Our target was SAMN05421880_10498, a UPF0102 family protein from Pseudomonadota. Its binding site was an arginine-rich surface where a strand and the loop after it lay beside a helix.

The target sequence: MKGSDAEHLAAQFLQRQHLILIEKNYRCRFGEIDLIMRDDTVLVFVEVRMRSNNSFGGAAASITTTKQGKLIRAARHYLIQLNVVPACRFDVVLLTGTHNPEIRWIKNAFGE

The starting binder, an antibody Fv: VH: QITLKESGPTLVKPTQTLTLTCTVSGFSLTSHEVHWIRQPPGKALEWLGVILSDGKKEYNAAFMSRLTITKDNSKNQVVLTMNNMDPVDTATYYCARDDEDIGIIVYWGQGTLVTVSS VL: DIQMTQSPSSLSASVGDRVTITCKASQDISKELAWYQQKPGKAPKLLIYDASKRQTGVPDRFSGSGYGTDFTFTISSLQPEDIATYFCQQNIGTSYTFGQGTKLEIK

Predicted structure:
């Protein structure tokens, strides 16, 4: 399964959970954010992860400190452009498998 | 060792197009971003823009109508093109790279002075 | 764009003096501020990032502080080799912007 397919599935899954999609693949000089969603009044920055099988289920532990730093900096870059800065969080959506992936949604997977 | 070096003309006439080449060594353009920054004599630095590892570009809005940044990954070259030069564009032009761990520009070329006059 | 305003524009001090330079941002930039040293004819050298963290190889006499809009750069004991222009840079806006610089001289 390609990364773009995984991001599409994650977005559809989160929309079924009543989140509103704001933007896909936000890119800036600091990094990339896979999905930007809104959960009611909260802005949600989403990292989408893929695995072929589920040897260990800890999604937050699989994101390196360097990757987390890039995500936080990219999110700050997005936020500085807003007139009013909402409450926000970082979530992870983990897809396991290829054709019918099991989806795990981890809210507040890491923080600033 | 990481190096960046600017090359190109040092004198350009008003209305002409400036083309500067940044030749990089010690890193891959497919993995790192390269910025262009200029400094008019005695004045503050001005960020012009950046070309990302995937080829996406971000330009300073003040310059984007005249500015193009391109690269050739295989030649280790990043090219700045700025149209319709004016004497106010006289400056030292730098190419630069960020440090991937801290996300701040750390590696600078030596700079090249471009004078725009008749 | 986020405007960066430094003060003073120039400063004359003696070896061993404590030197303080300030930088103000036109809007909240959190800790996203860097300080650079630039000697005549040379490219800038990064000294401080994230408002207060020293870059590798930078002597302990250089320090920074601040958060939000008001930032301070300090040389605790001025050395002869510290003659340079110092300037701040915000590292979060849609474009990078730089302070106009503070020219530091030894008297």
């Amino acid at each position: 399964m390609k990364g773009s397919d995984a991001e599409h599935l994650a977005a559809q899954f989160l929309q079924r959970q009543h989140l509103i999609l704001i933007e896909k693949n936000y890119r800036c000089r600091f990094g990339e954010i896979d999905l930007i969603m809104r959960d009611d009044t909260v802005l949600v920055f989403v990292e989408v992860r893929m695995r072929s099988n589920n040897s260990f289920g800890g999604a937050a532990a699989s994101i390196t400190t360097t990757k987390q730093g890039k995500l936080i900096r990219a999110a700050r870059h997005y936020l500085i452009q807003l007139n009013v800065v909402p409450a926000c969080r970082f979530d992870v959506v983990l897809l396991t498998g290829t054709h019918n992936p099991e989806i795990r949604w981890i809210k507040n997977a890491f923080g600033e | 060792q990481i190096t960046l070096k600017e090359s190109g003309p040092t004198l350009v006439k008003p209305t002409q197009t400036l083309t500067l080449t940044c030749t990089v060594s010690g890193f891959s353009l497919t993995s790192h971003e390269v910025h262009w920054i200029r400094q008019p004599p005695g004045k503050a630095l001005e960020w012009l823009g950046v070309i990302l590892s995937d080829g996406k570009k971000e330009y300073n809005a003040a310059f984007m109508s005249r500015l193009t940044i391109t690269k050739d990954n295989s030649k280790n070259q990043v090219v700045l093109t700025m149209n319709n030069m004016d004497p106010v564009d006289t400056a030292t032009y730098y190419c630069a790279r960020d440090d991937e761990d801290i996300g701040i520009i750390v590696y600078w070329g030596q700079g090249t002075l471009v004078t725009v006059s008749s | 764009d986020i405007q960066m305003t430094q003060s003073p524009s120039s400063l004359s001090a003696s070896v061993g003096d404590r030197v303080t330079i300030t930088c103000k941002a036109s809007q909240d930039i959190s800790k996203e501020l860097a300080w650079y040293q630039q000697k005549p004819g040379k490219a800038p050298k990064l000294l401080i990032y994230d408002a207060s963290k020293r870059q590798t190889g930078v002597p302990d006499r250089f320090s920074g502080s601040g958060y939000g809009t008001d930032f301070t750069f300090t040389i605790s004991s001025l050395q002869p080799e510290d003659i340079a222009t110092y300037f701040c840079q915000q590292n979060i806006g849609t474009s990078y912007t730089f302070g106009q610089g503070t020219k530091l001289e030894i008297k």

Binder residues here carry HC for the heavy chain or LC for the light chain, and unprefixed residues are the target's. Numbering runs sequentially along each chain, with no antibody scheme. All structures and outcomes were predicted by computation, and none was measured.

The strand supplied R27 and C28, the loop R29 and F30, and the helix T66, K70, R73, R76, H77, I80 and Q81. At the start, HC CDR2 lay along the strand, LC CDR3 reached both loop and helix, and LC E32 and LC D50 paired with helical arginine side chains. Each mutant was built on the best design so far, the baseline, and compared with it.

Computed for LC I92T/Y96W: weaker binding to the target. In the baseline, LC I92 rested against R76 and hydrogen-bonded through its backbone to H77, while LC Y96 hydrogen-bonded to R29 and lay against R29 and F30. The mutant could not be placed reliably. A smaller side chain beside R76 or a bulkier ring at the loop might have been responsible, and neither was kept.

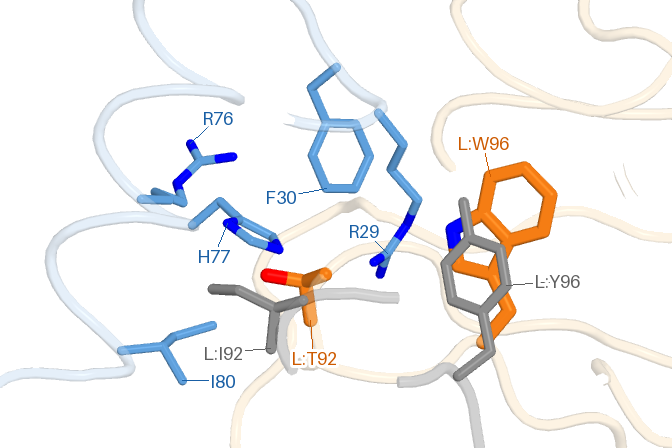
LC I92T/Y96W with target R29, F30, R76, H77 and I80, showing old side chains in gray, new ones in orange and target residues in blue. The close-ups each come from a single predicted structure, whose polar contacts are dashed; the text follows the consensus of the predictions, so the two can differ.

The mutant HC L52G/LC I92D was predicted to bind less avidly than the baseline. HC L52 had leaned on R29, and LC I92 on R76. Glycine has no side chain to cover an arginine's hydrocarbon stem, and aspartate offers charge but little nonpolar surface. Lost packing was therefore a plausible cause, though no dependable structure emerged to show it. The pair was discarded.

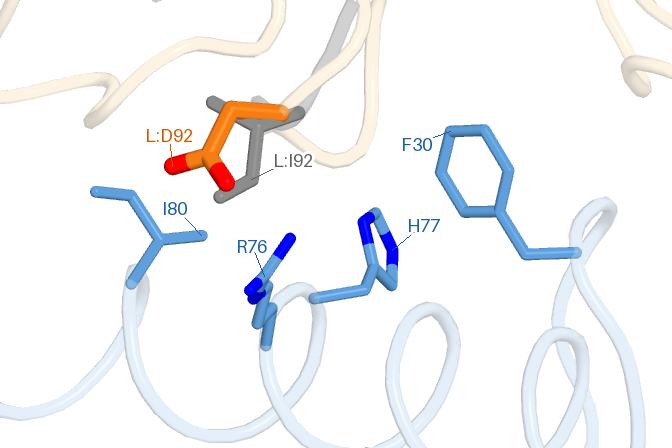
LC I92D, superimposed on the earlier design's pose, with target F30, R76, H77 and I80.

Under LC D50N/S95G, the predicted affinity moved downward. LC D50 had formed a salt bridge with R73, whereas LC S95 only grazed R29. The new contacts were uncertain. Asparagine removed a charge that complemented the helix, and glycine may have loosened LC CDR3, so either could have contributed. The baseline stood.

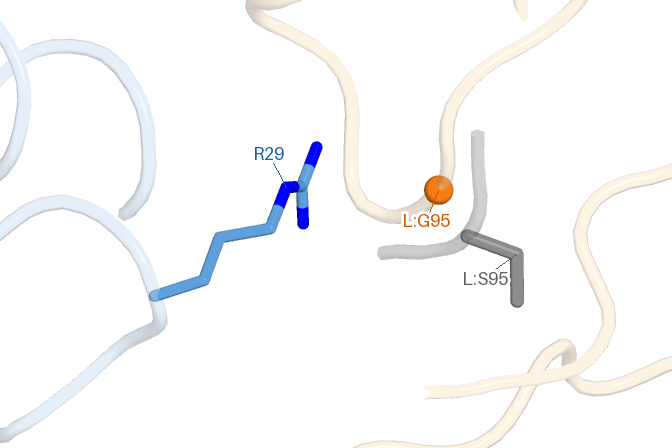
LC S95G beside target R29.

With LC I92L, modelled binding was essentially unaffected. Leucine lay against R76 as isoleucine had, although the backbone hydrogen bond to H77 disappeared. Elsewhere, HC L52 met C28, HC S53 hydrogen-bonded to R27, and the HC E100 backbone bonded to K70. A longer list of contacts thus did not make a better design, and isoleucine stayed.

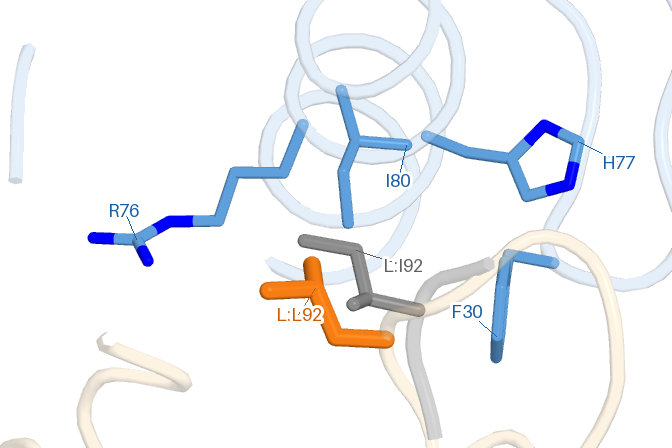
LC I92L among target F30, R76, H77 and I80.

Applied to the baseline, HC E33Q strongly favored predicted binding. The glutamate, in HC CDR1, had hardly reached R29, but glutamine settled against it and hydrogen-bonded to its backbone. HC L52 also gained contact with C28, and the HC E100 backbone with K70. Why would losing an acid help beside an arginine? An amide can donate a hydrogen bond to a backbone carbonyl, which a carboxylate cannot, and that may have mattered more here than charge. This mutant became the baseline.

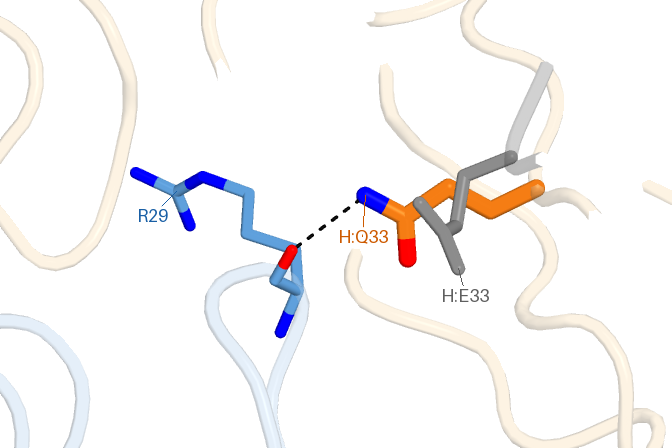
HC E33Q beside target R29.

In terms of computed binding, HC D101F/LC G93S was a step backward. HC position 101 only brushed T66 before and after, and LC position 93 kept its backbone hydrogen bond to R29. The contacts did not explain the loss, and the pair was dropped.

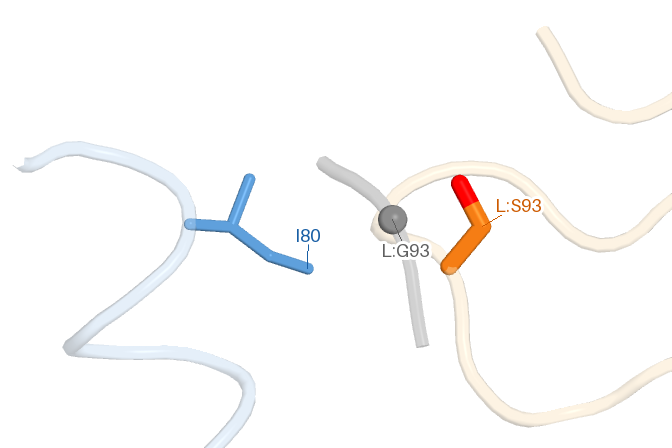
LC G93S with target I80.

Computed for HC E58P: much weaker binding. This HC CDR2 glutamate had lain against C28 and R29, hydrogen-bonded to the R29 backbone and formed a salt bridge with its side chain. The mutant yielded no trustworthy complex. Proline could supply neither polar interaction and may also have distorted the binder's backbone. Glutamate stayed.

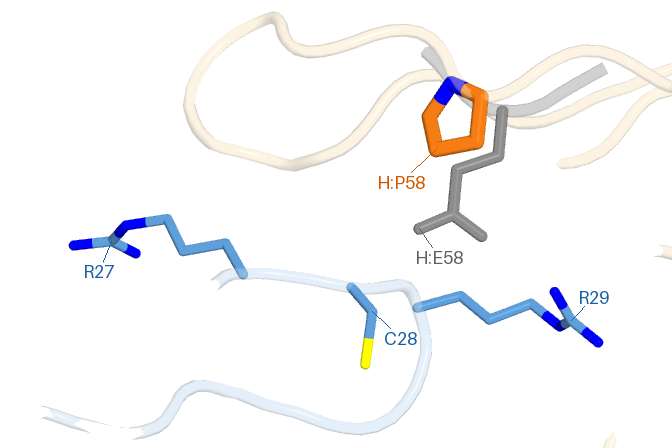
HC E58P with target R27, C28 and R29.

The mutant HC E58K/LC N91F was expected to bind far less avidly than the baseline. Lysine put a positive charge where glutamate had paired with R29, and phenylalanine enlarged a residue that had only skimmed F30 and R73. Their placement was unresolved. Losing the glutamate's interactions would fit both this result and the proline one, although the added ring could have shared the blame.

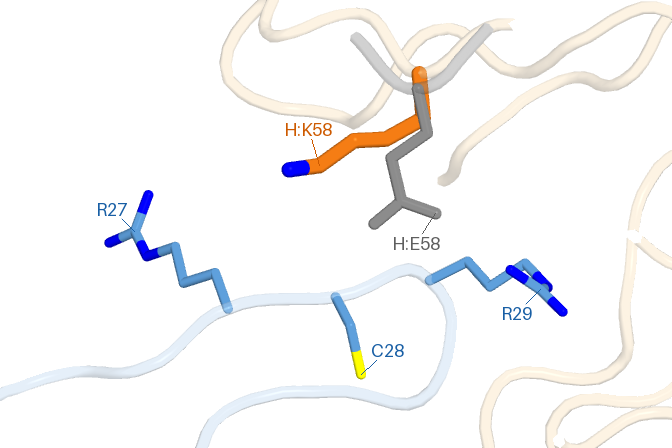
HC E58K with target R27, C28 and R29.

Under HC H35Q, the predicted affinity hardly moved. Histidine and glutamine alike made only glancing contact with R29, so this HC CDR1 position seemed too peripheral for the exchange to matter. The baseline kept its histidine.

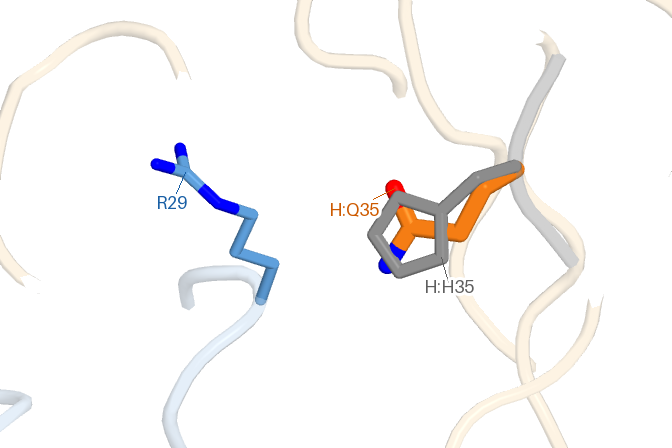
HC H35Q near target R29.

With HC L52F/G103K, modelled binding was far worse. HC L52 had fitted against C28 and R29, and HC G103 sat at the fringe of R73. No convincing arrangement was found for the mutant. A rigid ring may have crowded the strand, or lysine may have brought unwelcome bulk and positive charge toward R73. Neither went forward.

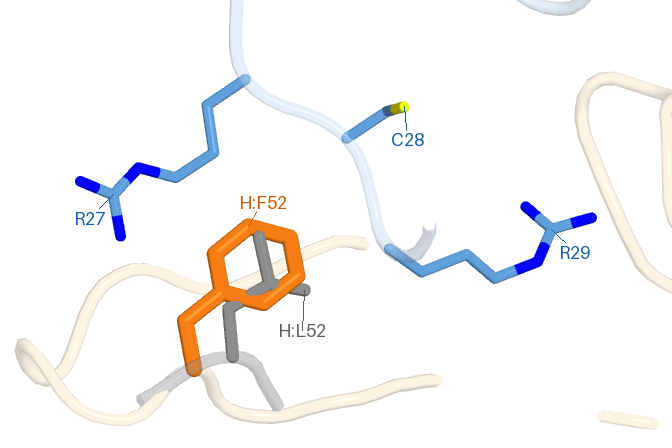
HC L52F with target R27, C28 and R29.

Applied to the baseline, HC I102T/LC I92Y favored binding in the prediction. HC I102 had hydrogen-bonded through its backbone to R73, whereas threonine only brushed F30 and R73. Tyrosine took over the packing against R76. Meanwhile, HC E58 gained a hydrogen bond to H77, and HC D101 settled against T66. An aromatic face suits arginine's flat, charged end, which might explain the gain, but neither substitution was tested alone. Both entered the baseline.

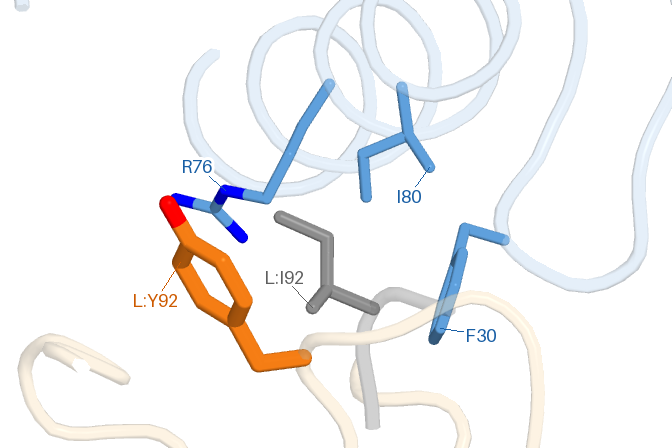
LC I92Y with target F30, R76 and I80.

In terms of expected binding, LC Y92F was neither a gain nor a loss. Phenylalanine rested on R76 just as tyrosine had, suggesting that the hydroxyl added little to this contact. Tyrosine was retained.

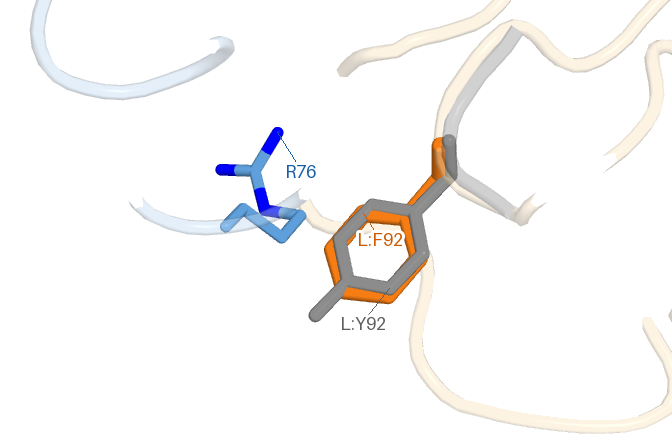
LC Y92F beside target R76.

Computed for HC E58Y/LC E32Y: far weaker binding. HC E58 had engaged C28, R29 and H77, while LC E32, in LC CDR1, had formed salt bridges with R73 and R76. The tyrosines could not be located with confidence. Replacing acids with bulky neutral rings probably cost charge pairing at both loop and helix, though their separate shares were unknown. Both glutamates stayed.

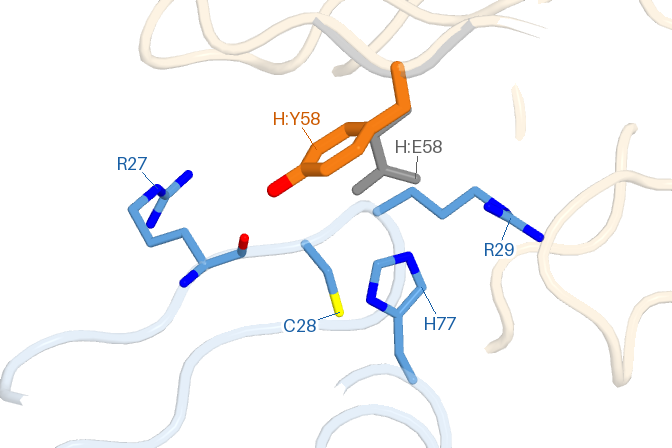
HC E58Y, superimposed on the earlier design's pose, with target R27, C28, R29 and H77.

The mutant HC D54N/T102N was predicted to bind about as well as the baseline. At HC position 54, asparagine still lay against R27 but gave up the salt bridge. HC position 102 remained at the edge of F30 and R73, and HC L52 picked up contact with R27. That salt bridge appeared dispensable, at least in this combination. The baseline was unchanged.

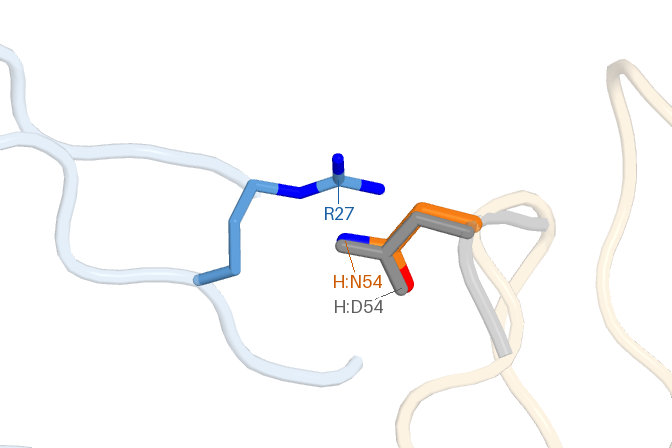
HC D54N beside target R27.

Under LC T94I/Y96M, the predicted affinity moved upward. Isoleucine preserved threonine's backbone hydrogen bond to R29 and added packing against H77, I80 and Q81. Methionine stayed against R29, without tyrosine's hydrogen bond or its contact with F30, and LC N91 took up both roles. HC W47 lost its packing against R29, and HC E58 its salt bridge. Better nonpolar coverage of the helix may have outweighed those losses, but the credit belonged to the pair, which became part of the baseline.

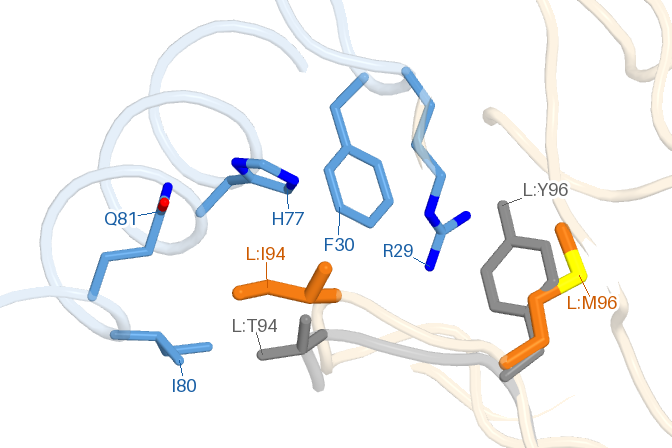
LC T94I/Y96M with target R29, F30, H77, I80 and Q81.

With LC N91W/Y92M, computed binding was much worse. Tryptophan lay against F30 and R73 but lacked asparagine's hydrogen bond to R29, while methionine maintained contact with R76. LC M96 came away from R29, although the HC E58 salt bridge returned. The large ring may have disturbed the fit around R29, and losing the aromatic face at R76 may have added to the cost. The pair was set aside.

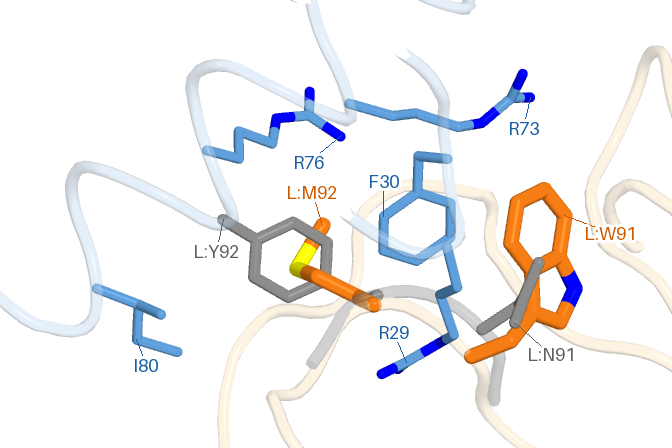
LC N91W/Y92M with target R29, F30, R73, R76 and I80.

Applied to the baseline, HC D54Y/LC M96D disfavored predicted binding. Tyrosine kept contact with R27 without the salt bridge. Aspartate replaced methionine's packing with a salt bridge to R29, but LC N91 and the LC G93 backbone lost their hydrogen bonds to that residue. Since losing the R27 salt bridge had been tolerated earlier, disruption around R29 seemed a reasonable explanation, though tyrosine's bulk could not be excluded. Neither substitution was kept.

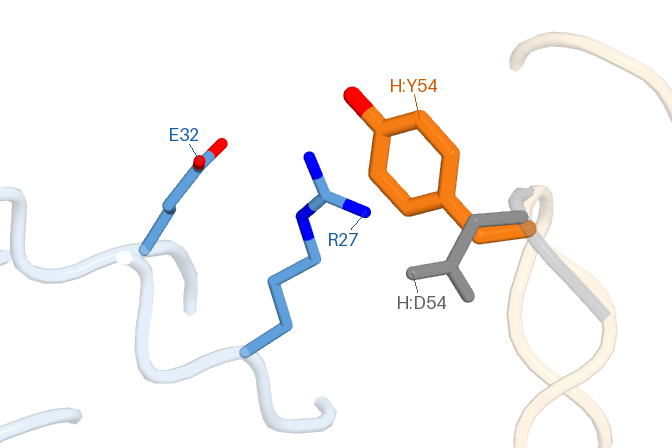
HC D54Y with the target's R27 and E32.

The best design overall therefore carried HC E33Q/I102T and LC I92Y/T94I/Y96M. It was predicted to bind far better than the start, and its interface was modelled with confidence.

Its sequence: VH: QITLKESGPTLVKPTQTLTLTCTVSGFSLTSHQVHWIRQPPGKALEWLGVILSDGKKEYNAAFMSRLTITKDNSKNQVVLTMNNMDPVDTATYYCARDDEDTGIIVYWGQGTLVTVSS VL: DIQMTQSPSSLSASVGDRVTITCKASQDISKELAWYQQKPGKAPKLLIYDASKRQTGVPDRFSGSGYGTDFTFTISSLQPEDIATYFCQQNYGISMTFGQGTKLEIK

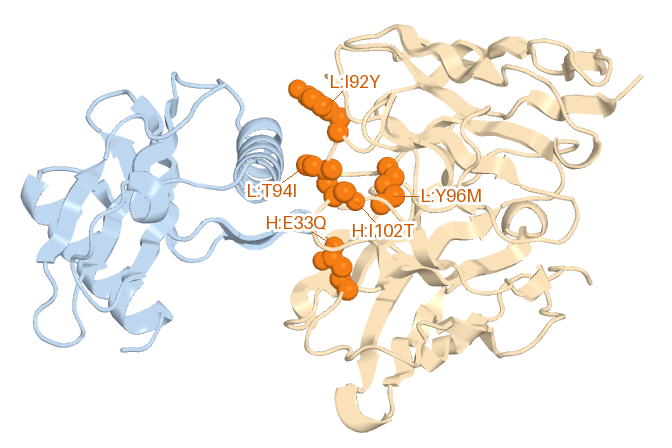
The whole final complex, with the target in pale blue, the binder in pale orange and side chains that differ from the start as orange spheres.

So what did this target want from a binder? Above all, the predictions favored a close fit around R29, combining hydrogen bonds with nonpolar cover. Glutamine at HC 33 gave the clearest individual gain. Glutamate at HC 58 and asparagine at LC 91 supplied further hydrogen bonds, as did the backbones of LC G93 and LC I94, while HC V50, HC L52 and LC M96 provided the cover. Every mutant that replaced HC E58 fared far worse, yet the best design lacked its salt bridge, suggesting that its shape and hydrogen bonding mattered too.

Along the helix, the predictions favored keeping the acids at LC 32 and LC 50 opposite the arginines, with tyrosine or phenylalanine at LC 92 against R76 and isoleucine at LC 94 against H77, I80 and Q81. Those preferences rested largely on paired substitutions, with the aromatic ring arriving alongside HC T102 and the isoleucine alongside LC M96.

The predictions argued against proline at HC 58 and, again from pairs, against lysine or tyrosine there, glycine or phenylalanine at HC 52, large rings at LC 91, small polar residues at LC 92, and tryptophan or aspartate at LC 96. Even on this positively charged surface, they favored acids only in particular places, and elsewhere around R29 preferred neutral side chains that fitted the arginine and its backbone.